Side-chain swaps in a nanobody against a bacterial glyoxalase

The target was a glyoxalase from Alphaproteobacteria: MLGTIDTIRLFVFDLKKSIPFYTDVLGNEPAFQDEDCAIFQSGTVKLMLERVLPDDADEEEMVGRFTGISFAVQDIRKAFAELQARKVQFDGRPEIQPWGGALAHFFDPDGNVLTLVQYPTPD

The starting nanobody, numbered sequentially along its chain, was: QVQLVETGGGLVQAGGSLRLSCAASGNISGVQRMGWYRQAPGKQRELVAAIAIADYTYYADSVQGRFTISRDNAKNAVYLQMNSLTPEDTAVYFCNALKFDSGGGGTDYRYWGQGTQVTVSS

Modelled complex:
């Protein structure tokens, strides 16, 4: 039987660039870091930045991908504006989806793609 | 669809320099990273240099300090300046683009150029 989701791994080339970025957008310092990884606590789930060498042919393709990681926000337009003011690059403005929520996608320093999600308000 | 066209390869003496160019065309919206890979005979293809959103750059250890990747957004082009070349740099160099398409919930696509030969003679 599977337990709970414990860790999501996200691959990066340079922790010296990635740690300041995620510290800023998450609002917290890593709970753990060494030369190979940094771990941020996000609720009950760990977000682990894992260093991959650019010349590692087996692993470099894991960097700069669409991650499927979504961060829930109460007000996506406000979150978008705040992150843009911090110079976070977005794929585009927040867009309403057919299911009624809104999404906005942003990039980390390596081009990994993460997502803001605003769920529809019950009415 | 993204099309990538490399130019600038050739034969150069050790210690010399070359500048590779990669022109991107087609639907280039959402390209989050471009890079140069190389493949020497009998070896696996390796990432040499990459330039991502906001011009963050990354280099393989073997080329750090000798190669410089840059981008011209007006021309949709990426360049690799290669200095202090050695015979170990002999390879086919490929341009690569990583594109995010937000349609359908999000998808990554990778596009490759045809490659350009770089040969460094001693």
């Amino acid at each position: 039987m599977l337990g709970t989701i414990d860790t999501i791994r996200l691959f990066v080339f340079d922790l010296k660039k990635s740690i300041p970025f995620y510290t800023d957008v998450l609002g917290n310092e890593p709970a753990f870091q060494d030369e190979d990884c940094a771990i941020f606590q996000s609720g009950t789930v760990k977000l682990m930045l894992e260093r991959v060498l650019p010349d590692d042919a087996d692993e470099e393709e894991m960097v700069g991908r669409f991650t499927g990681i979504s961060f829930a926000v109460q007000d996506i337009r406000k979150a978008f504006a705040e992150l843009q003011a911090r110079k976070v690059q977005f794929d585009g403005r927040p867009e309403i989806q057919p299911w009624g929520g809104a999404l906005a996608h942003f990039f980390d320093p390596d081009g990994n793609v993460l997502t803001l999600v605003q769920y529809p308000t019950p009415d | 669809q993204v099309q990538l066209v490399e130019t600038g390869g050739g034969l150069v003496q050790a210690g010399g320099s070359l500048r590779l160019s990669c022109a991107a065309s087609g639907n280039i919206s959402g390209v989050q990273r471009m890079g140069w890979y190389r493949q020497a005979p009998g070896k696996q293809r390796e990432l040499v240099a990459a330039i991502a959103i906001a011009d963050y750059t990354y280099y393989a250890d073997s080329v750090q300090g000798r190669f410089t990747i840059s981008r011209d957004n007006a021309k949709n082009a990426v360049y690799l300046q290669m200095n202090s070349l050695t015979p170990e740099d002999t390879a086919v160099y490929f341009c690569n683009a990583l594109k995010f398409d937000s349609g359908g919930g999000g998808t990554d696509y990778r596009y490759w150029g045809q490659g350009t030969q770089v040969t460094v003679s001693s």

All structures and outcomes here were computed with a model and, though plausible, have not been checked by experiment.

The first mutant, Y58R in CDR2, ranked about level with the starting design, which remained the baseline. The tyrosine had lain against the target's F13, D14, K17 and D110, hydrogen bonding to D110 and the backbone of P109. Arginine kept F13 but turned toward P54, bonding to the target backbone at L53 and P54. Elsewhere, the binder's D108 gained a salt bridge to the target's R65, while its R110 came near that same positive charge. Gains and losses may have cancelled.

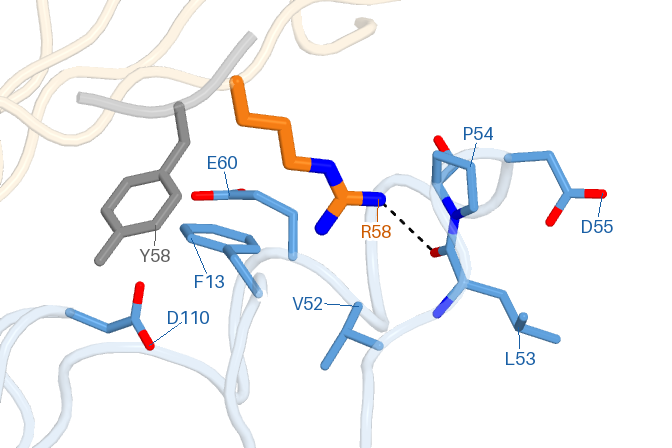
Y58R, with the old side chain in gray, the new one in orange and target residues, including F13, L53, P54 and D110, in blue. Dashes in these pictures mark polar contacts in a single prediction; the text counts only contacts that most of the models share.

With S102V in CDR3, predicted binding was much weaker. The serine had only grazed the target's D91 and H105, and the valine mutant could not be docked reliably. Such faint contacts do not explain the loss, though a branched, nonpolar side chain may have disturbed the glycine-rich loop.

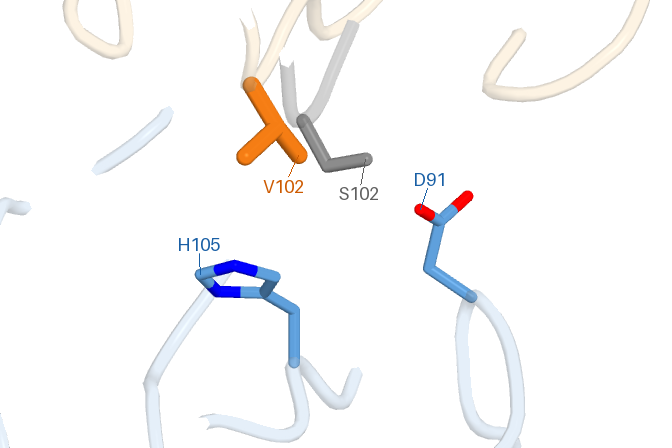
S102V near the target's D91 and H105.

F100I, also in CDR3, ranked far lower than the baseline. The phenylalanine had nestled among the target's F66, D91, H105, F107 and V113, a largely aromatic and nonpolar patch. With isoleucine, the model found no dependable binding arrangement, suggesting that a short, branched group could not replace a broad ring.

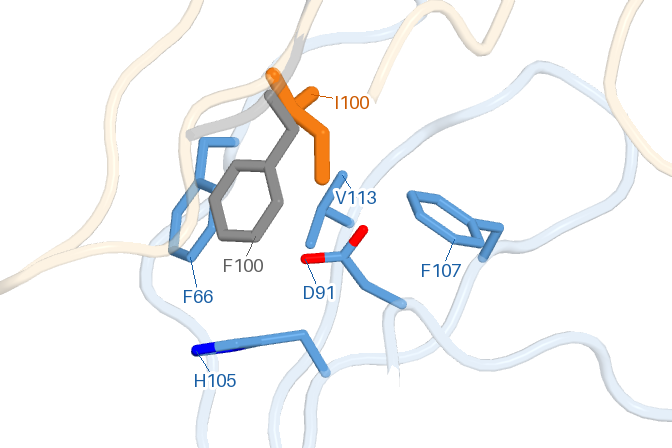
F100I with the target's F66, D91, H105, F107 and V113.

The F100M swap was expected to reduce affinity, though less severely. Methionine is longer and more flexible than isoleucine, yet its complex was also uncertain. Taken together, the two swaps implied that this patch favored the flat shape of phenylalanine and that hydrophobicity alone was insufficient.

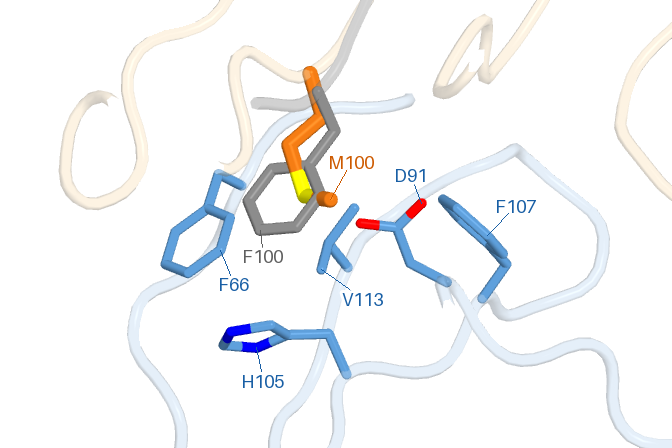
F100M with the target's F66, D91, H105, F107 and V113.

Reversing a CDR3 charge with R110D made predicted binding much stronger. The arginine had rested against the target's E61, whereas the aspartate formed a salt bridge with the target's R65. The binder's L98 also reached R65. These gains apparently outweighed a lost hydrogen bond from the binder's Q32 to the backbone of G111, and the approach of the binder's positive R33 to R65. Despite the acidic residues nearby, R65 seemed to be the charge worth complementing. This mutant became the baseline.

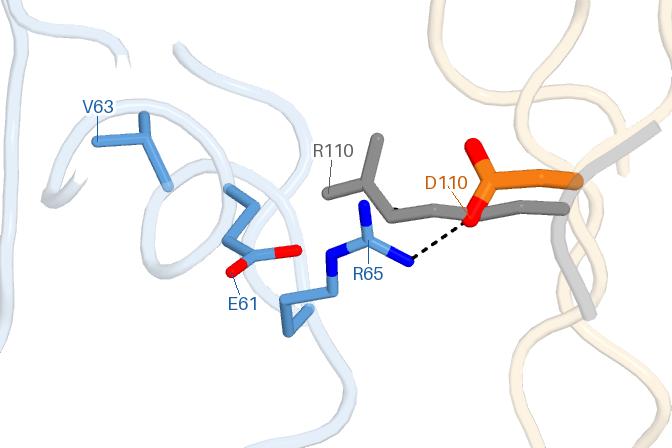
R110D beside the target's E61, V63 and R65.

Y58F left the ranking essentially unchanged and was not carried forward. Removing the hydroxyl cost the hydrogen bond to the backbone of the target's P109, but the ring still met F13, D14, K17 and D110, and now leaned against P109. The hydroxyl therefore appeared dispensable.

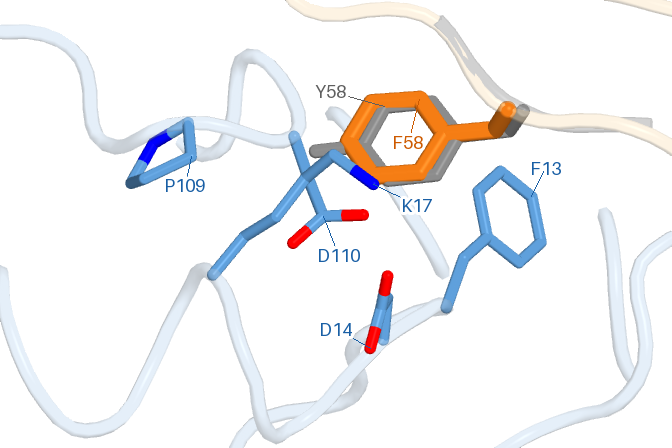
Y58F among the target's F13, D14, K17, P109 and D110.

Enlarging the same ring with Y58W was expected to hurt. Tryptophan touched the target's F13, P109 and D110 but gave up D14, K17 and the backbone hydrogen bond. In the binder's framework, Q44 left the target's A57, and D61 drew close to the similarly charged D55 of the target. The bulkier ring may have shifted how the nanobody sat.

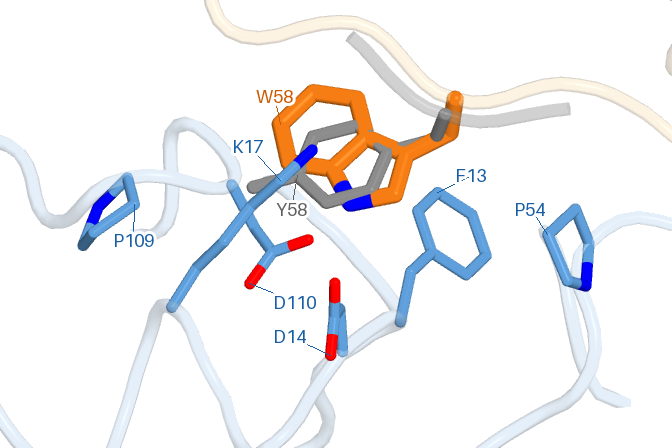
Y58W with the target's F13, D14, K17, P109 and D110.

The CDR3 mutant G106V ranked worse than the baseline. Valine made fuller contact with the target's F66, which glycine had only brushed, while the binder's Q44 lost touch with A57. The added contact brought no net benefit, perhaps because the loop depended on backbone angles that glycine adopts easily and valine resists.

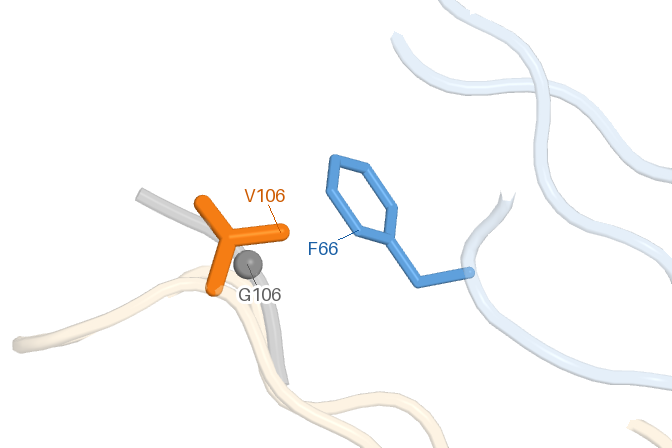
G106V next to the target's F66.

Predicted binding was stronger with Q32N in CDR1. Glutamine had lain against the target's F107 and G111 and hydrogen bonded to the backbone of G64. Asparagine, one carbon shorter, preserved all this and restored the bond to the G111 backbone. The binder's R33 also no longer crowded the target's R65. The shorter amide probably fitted better between the two glycines, whose lack of side chains leaves the backbone accessible. The swap joined R110D in the baseline.

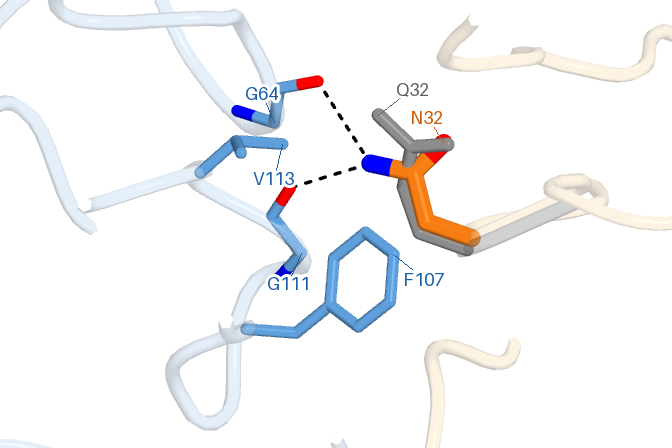
Q32N with the target's G64, F107, G111 and V113.

L98P, in CDR3, ranked far worse. Leucine had touched the target's G64 in the baseline, and no trustworthy complex emerged with proline. Because proline restricts the backbone and lacks an amide hydrogen, it may have distorted the base of the loop that carried F100.

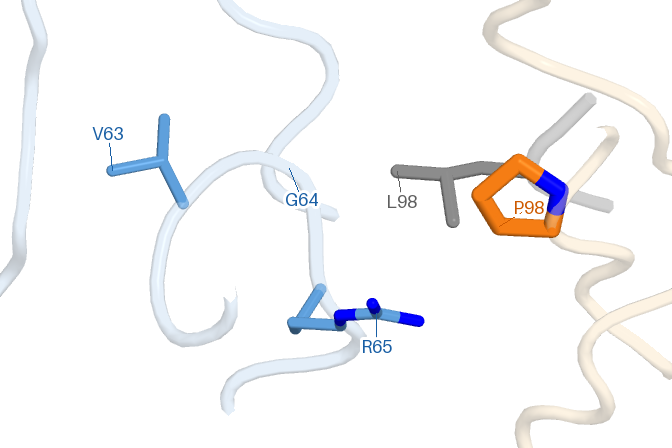
L98P near the target's V63, G64 and R65.

At the same position, L98I was expected to enhance affinity. The contact moved from the target's G64 to R65, although the binder's R33 lost a hydrogen bond to the backbone of V63. Isoleucine may have nestled better against the long arginine side chain. Unlike proline, it also suits an extended backbone and keeps its amide hydrogen. It was added to the baseline.

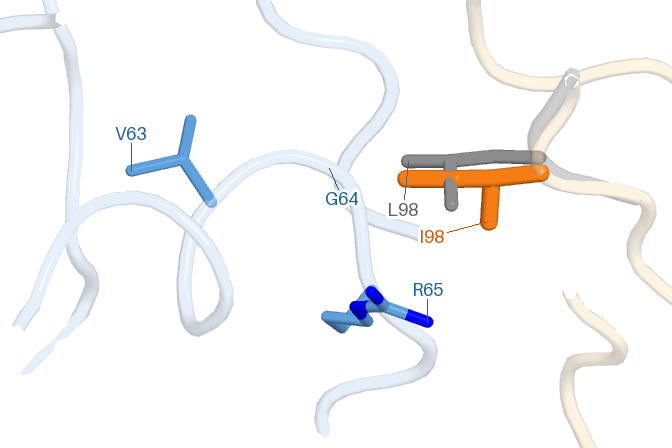
L98I near the target's V63, G64 and R65.

The Y58I mutant ranked much lower. Isoleucine reached only the target's F13 and P54, abandoning D14, K17, P109 and D110. The binder's N32 lost its bond to G64 and its snug fit against G111, and R33 left F13. New contacts from the binder's Q44 to A57 and S102 to D91 did not compensate. Since arginine had been tolerated on an earlier baseline, a ring did not seem essential. More likely, isoleucine offered neither the breadth of a ring nor the reach and hydrogen bonding of arginine.

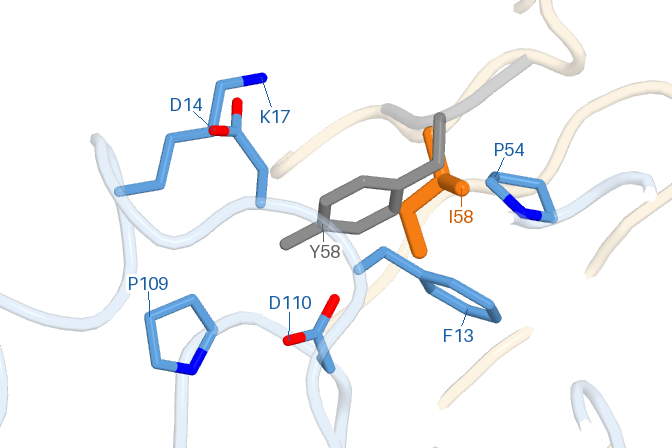
Y58I with the target's F13, D14, K17, P54, P109 and D110.

I53S in CDR2 weakened predicted binding sharply. Isoleucine had covered the target's Q89 and F107, while serine made no lasting contact. The binder's R33 regained its bond to the V63 backbone, to little avail. A small polar group presumably left the nonpolar face of F107 poorly covered.

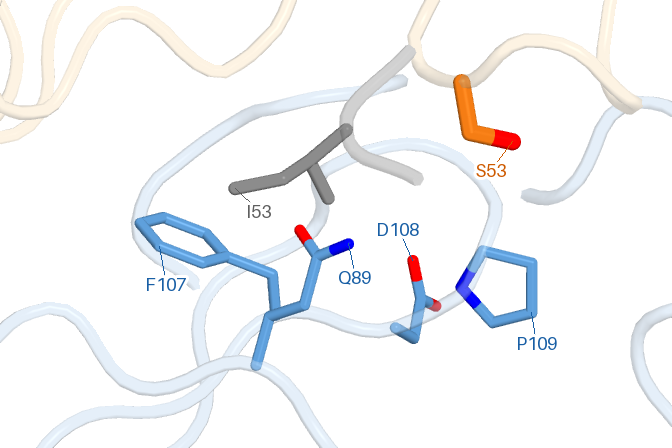
I53S beside the target's Q89 and F107.

The CDR1 swap R33I was expected to hurt badly. Arginine had lain along the target's F13 and formed a salt bridge with E60, whereas isoleucine touched only G64. The binder's Y37, L47 and Y58 also loosened against E60, P54 and D14, respectively, although its S102 gained a hydrogen bond to D91. The long, charged side chain probably both paired with E60 and steadied the surrounding contacts.

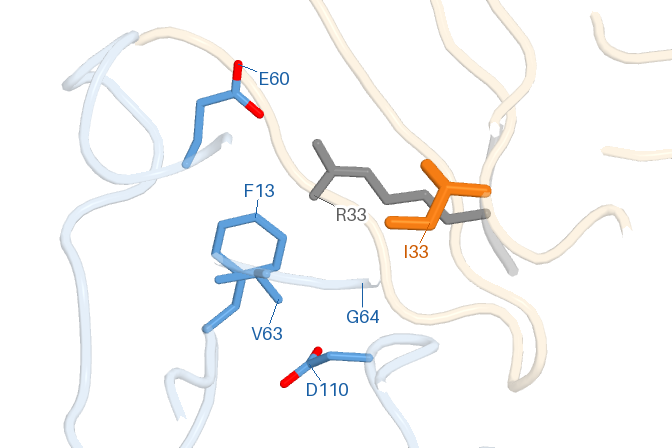
R33I with the target's F13, E60 and G64.

With N32Y, the design ranked far below the baseline. Tyrosine kept the hydrogen bond to the target's G64 and spread over G64, F107, G111 and V113, but lost the bond to G111. The binder's R33 left F13, though it bonded to the V63 backbone, and its A52 and Y58 parted from the target's D110 and D14. As with glutamine, a larger residue seemed to fit less well than asparagine, here perhaps wedging neighboring contacts apart.

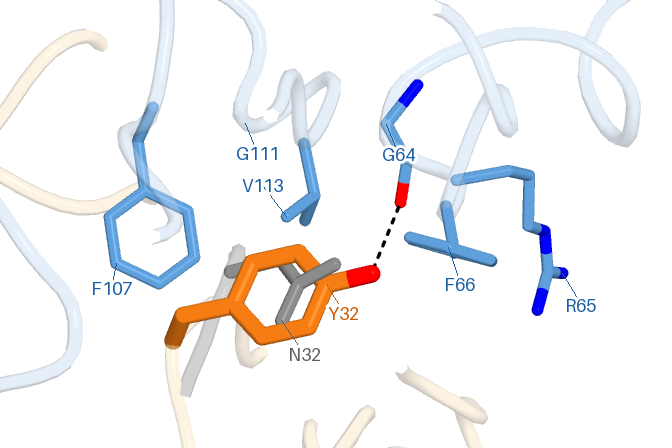
N32Y with the target's G64, F107, G111 and V113.

Y56H in CDR2 gave weaker predicted binding. Histidine touched the target's K17 and P109 just as tyrosine had, and the binder's Q44 regained A57. The contacts did not account for the decline, although the smaller, more polar ring may have covered these residues less well.

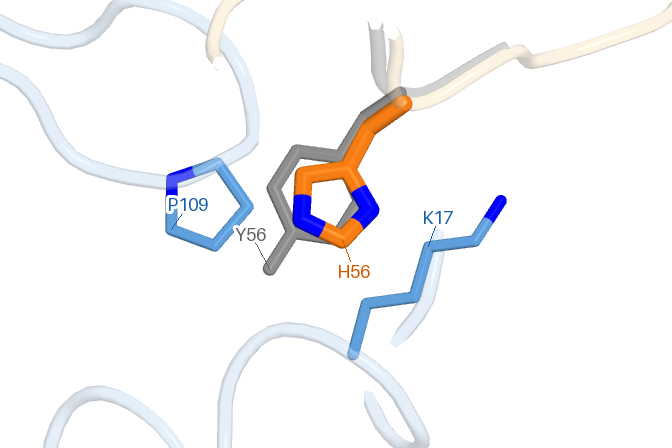
Y56H against the target's K17 and P109.

The best design combined R110D, Q32N and L98I. It ranked far higher than the starting nanobody, and its interface was predicted with confidence.

Its sequence was: QVQLVETGGGLVQAGGSLRLSCAASGNISGVNRMGWYRQAPGKQRELVAAIAIADYTYYADSVQGRFTISRDNAKNAVYLQMNSLTPEDTAVYFCNAIKFDSGGGGTDYDYWGQGTQVTVSS

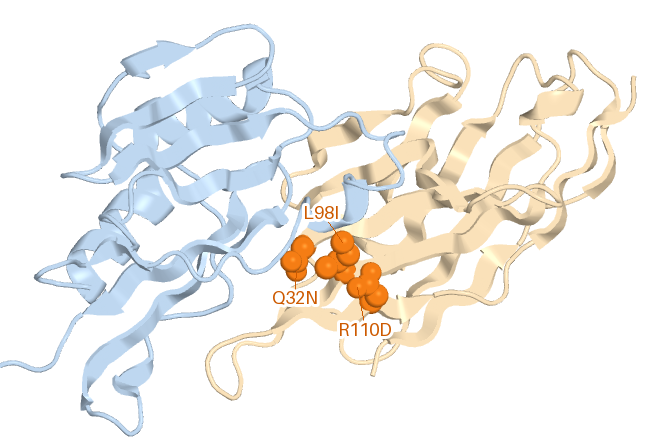
The final complex, with the target in pale blue, the binder in pale orange and the side chains changed by Q32N, L98I and R110D as orange spheres.

Overall, the predictions favored a binder with complementary charges at two sites: aspartate at position 110 for the target's R65, and arginine at 33 for the target's E60. They favored a short amide at binder position 32, bonding to the backbones of G64 and G111, and isoleucine at 98, resting against R65. Nonpolar coverage came from the binder's F100 over the patch around F66, H105 and V113, and from its I53 over Q89 and F107. Tyrosine suited binder position 56, while either tyrosine or phenylalanine served at 58, where arginine was also tolerated. The binder's Y37, L47 and D108 contributed further contacts but were never varied.

The predictions argued against extra bulk at 32, tryptophan or isoleucine at 58, histidine at 56, loss of the ring at 100, and removal of the charge at 33 or the nonpolar group at 53. Within CDR3, they also disfavored proline at 98 and valine at 102 or 106, even though the original residues at those last two positions scarcely reached the target.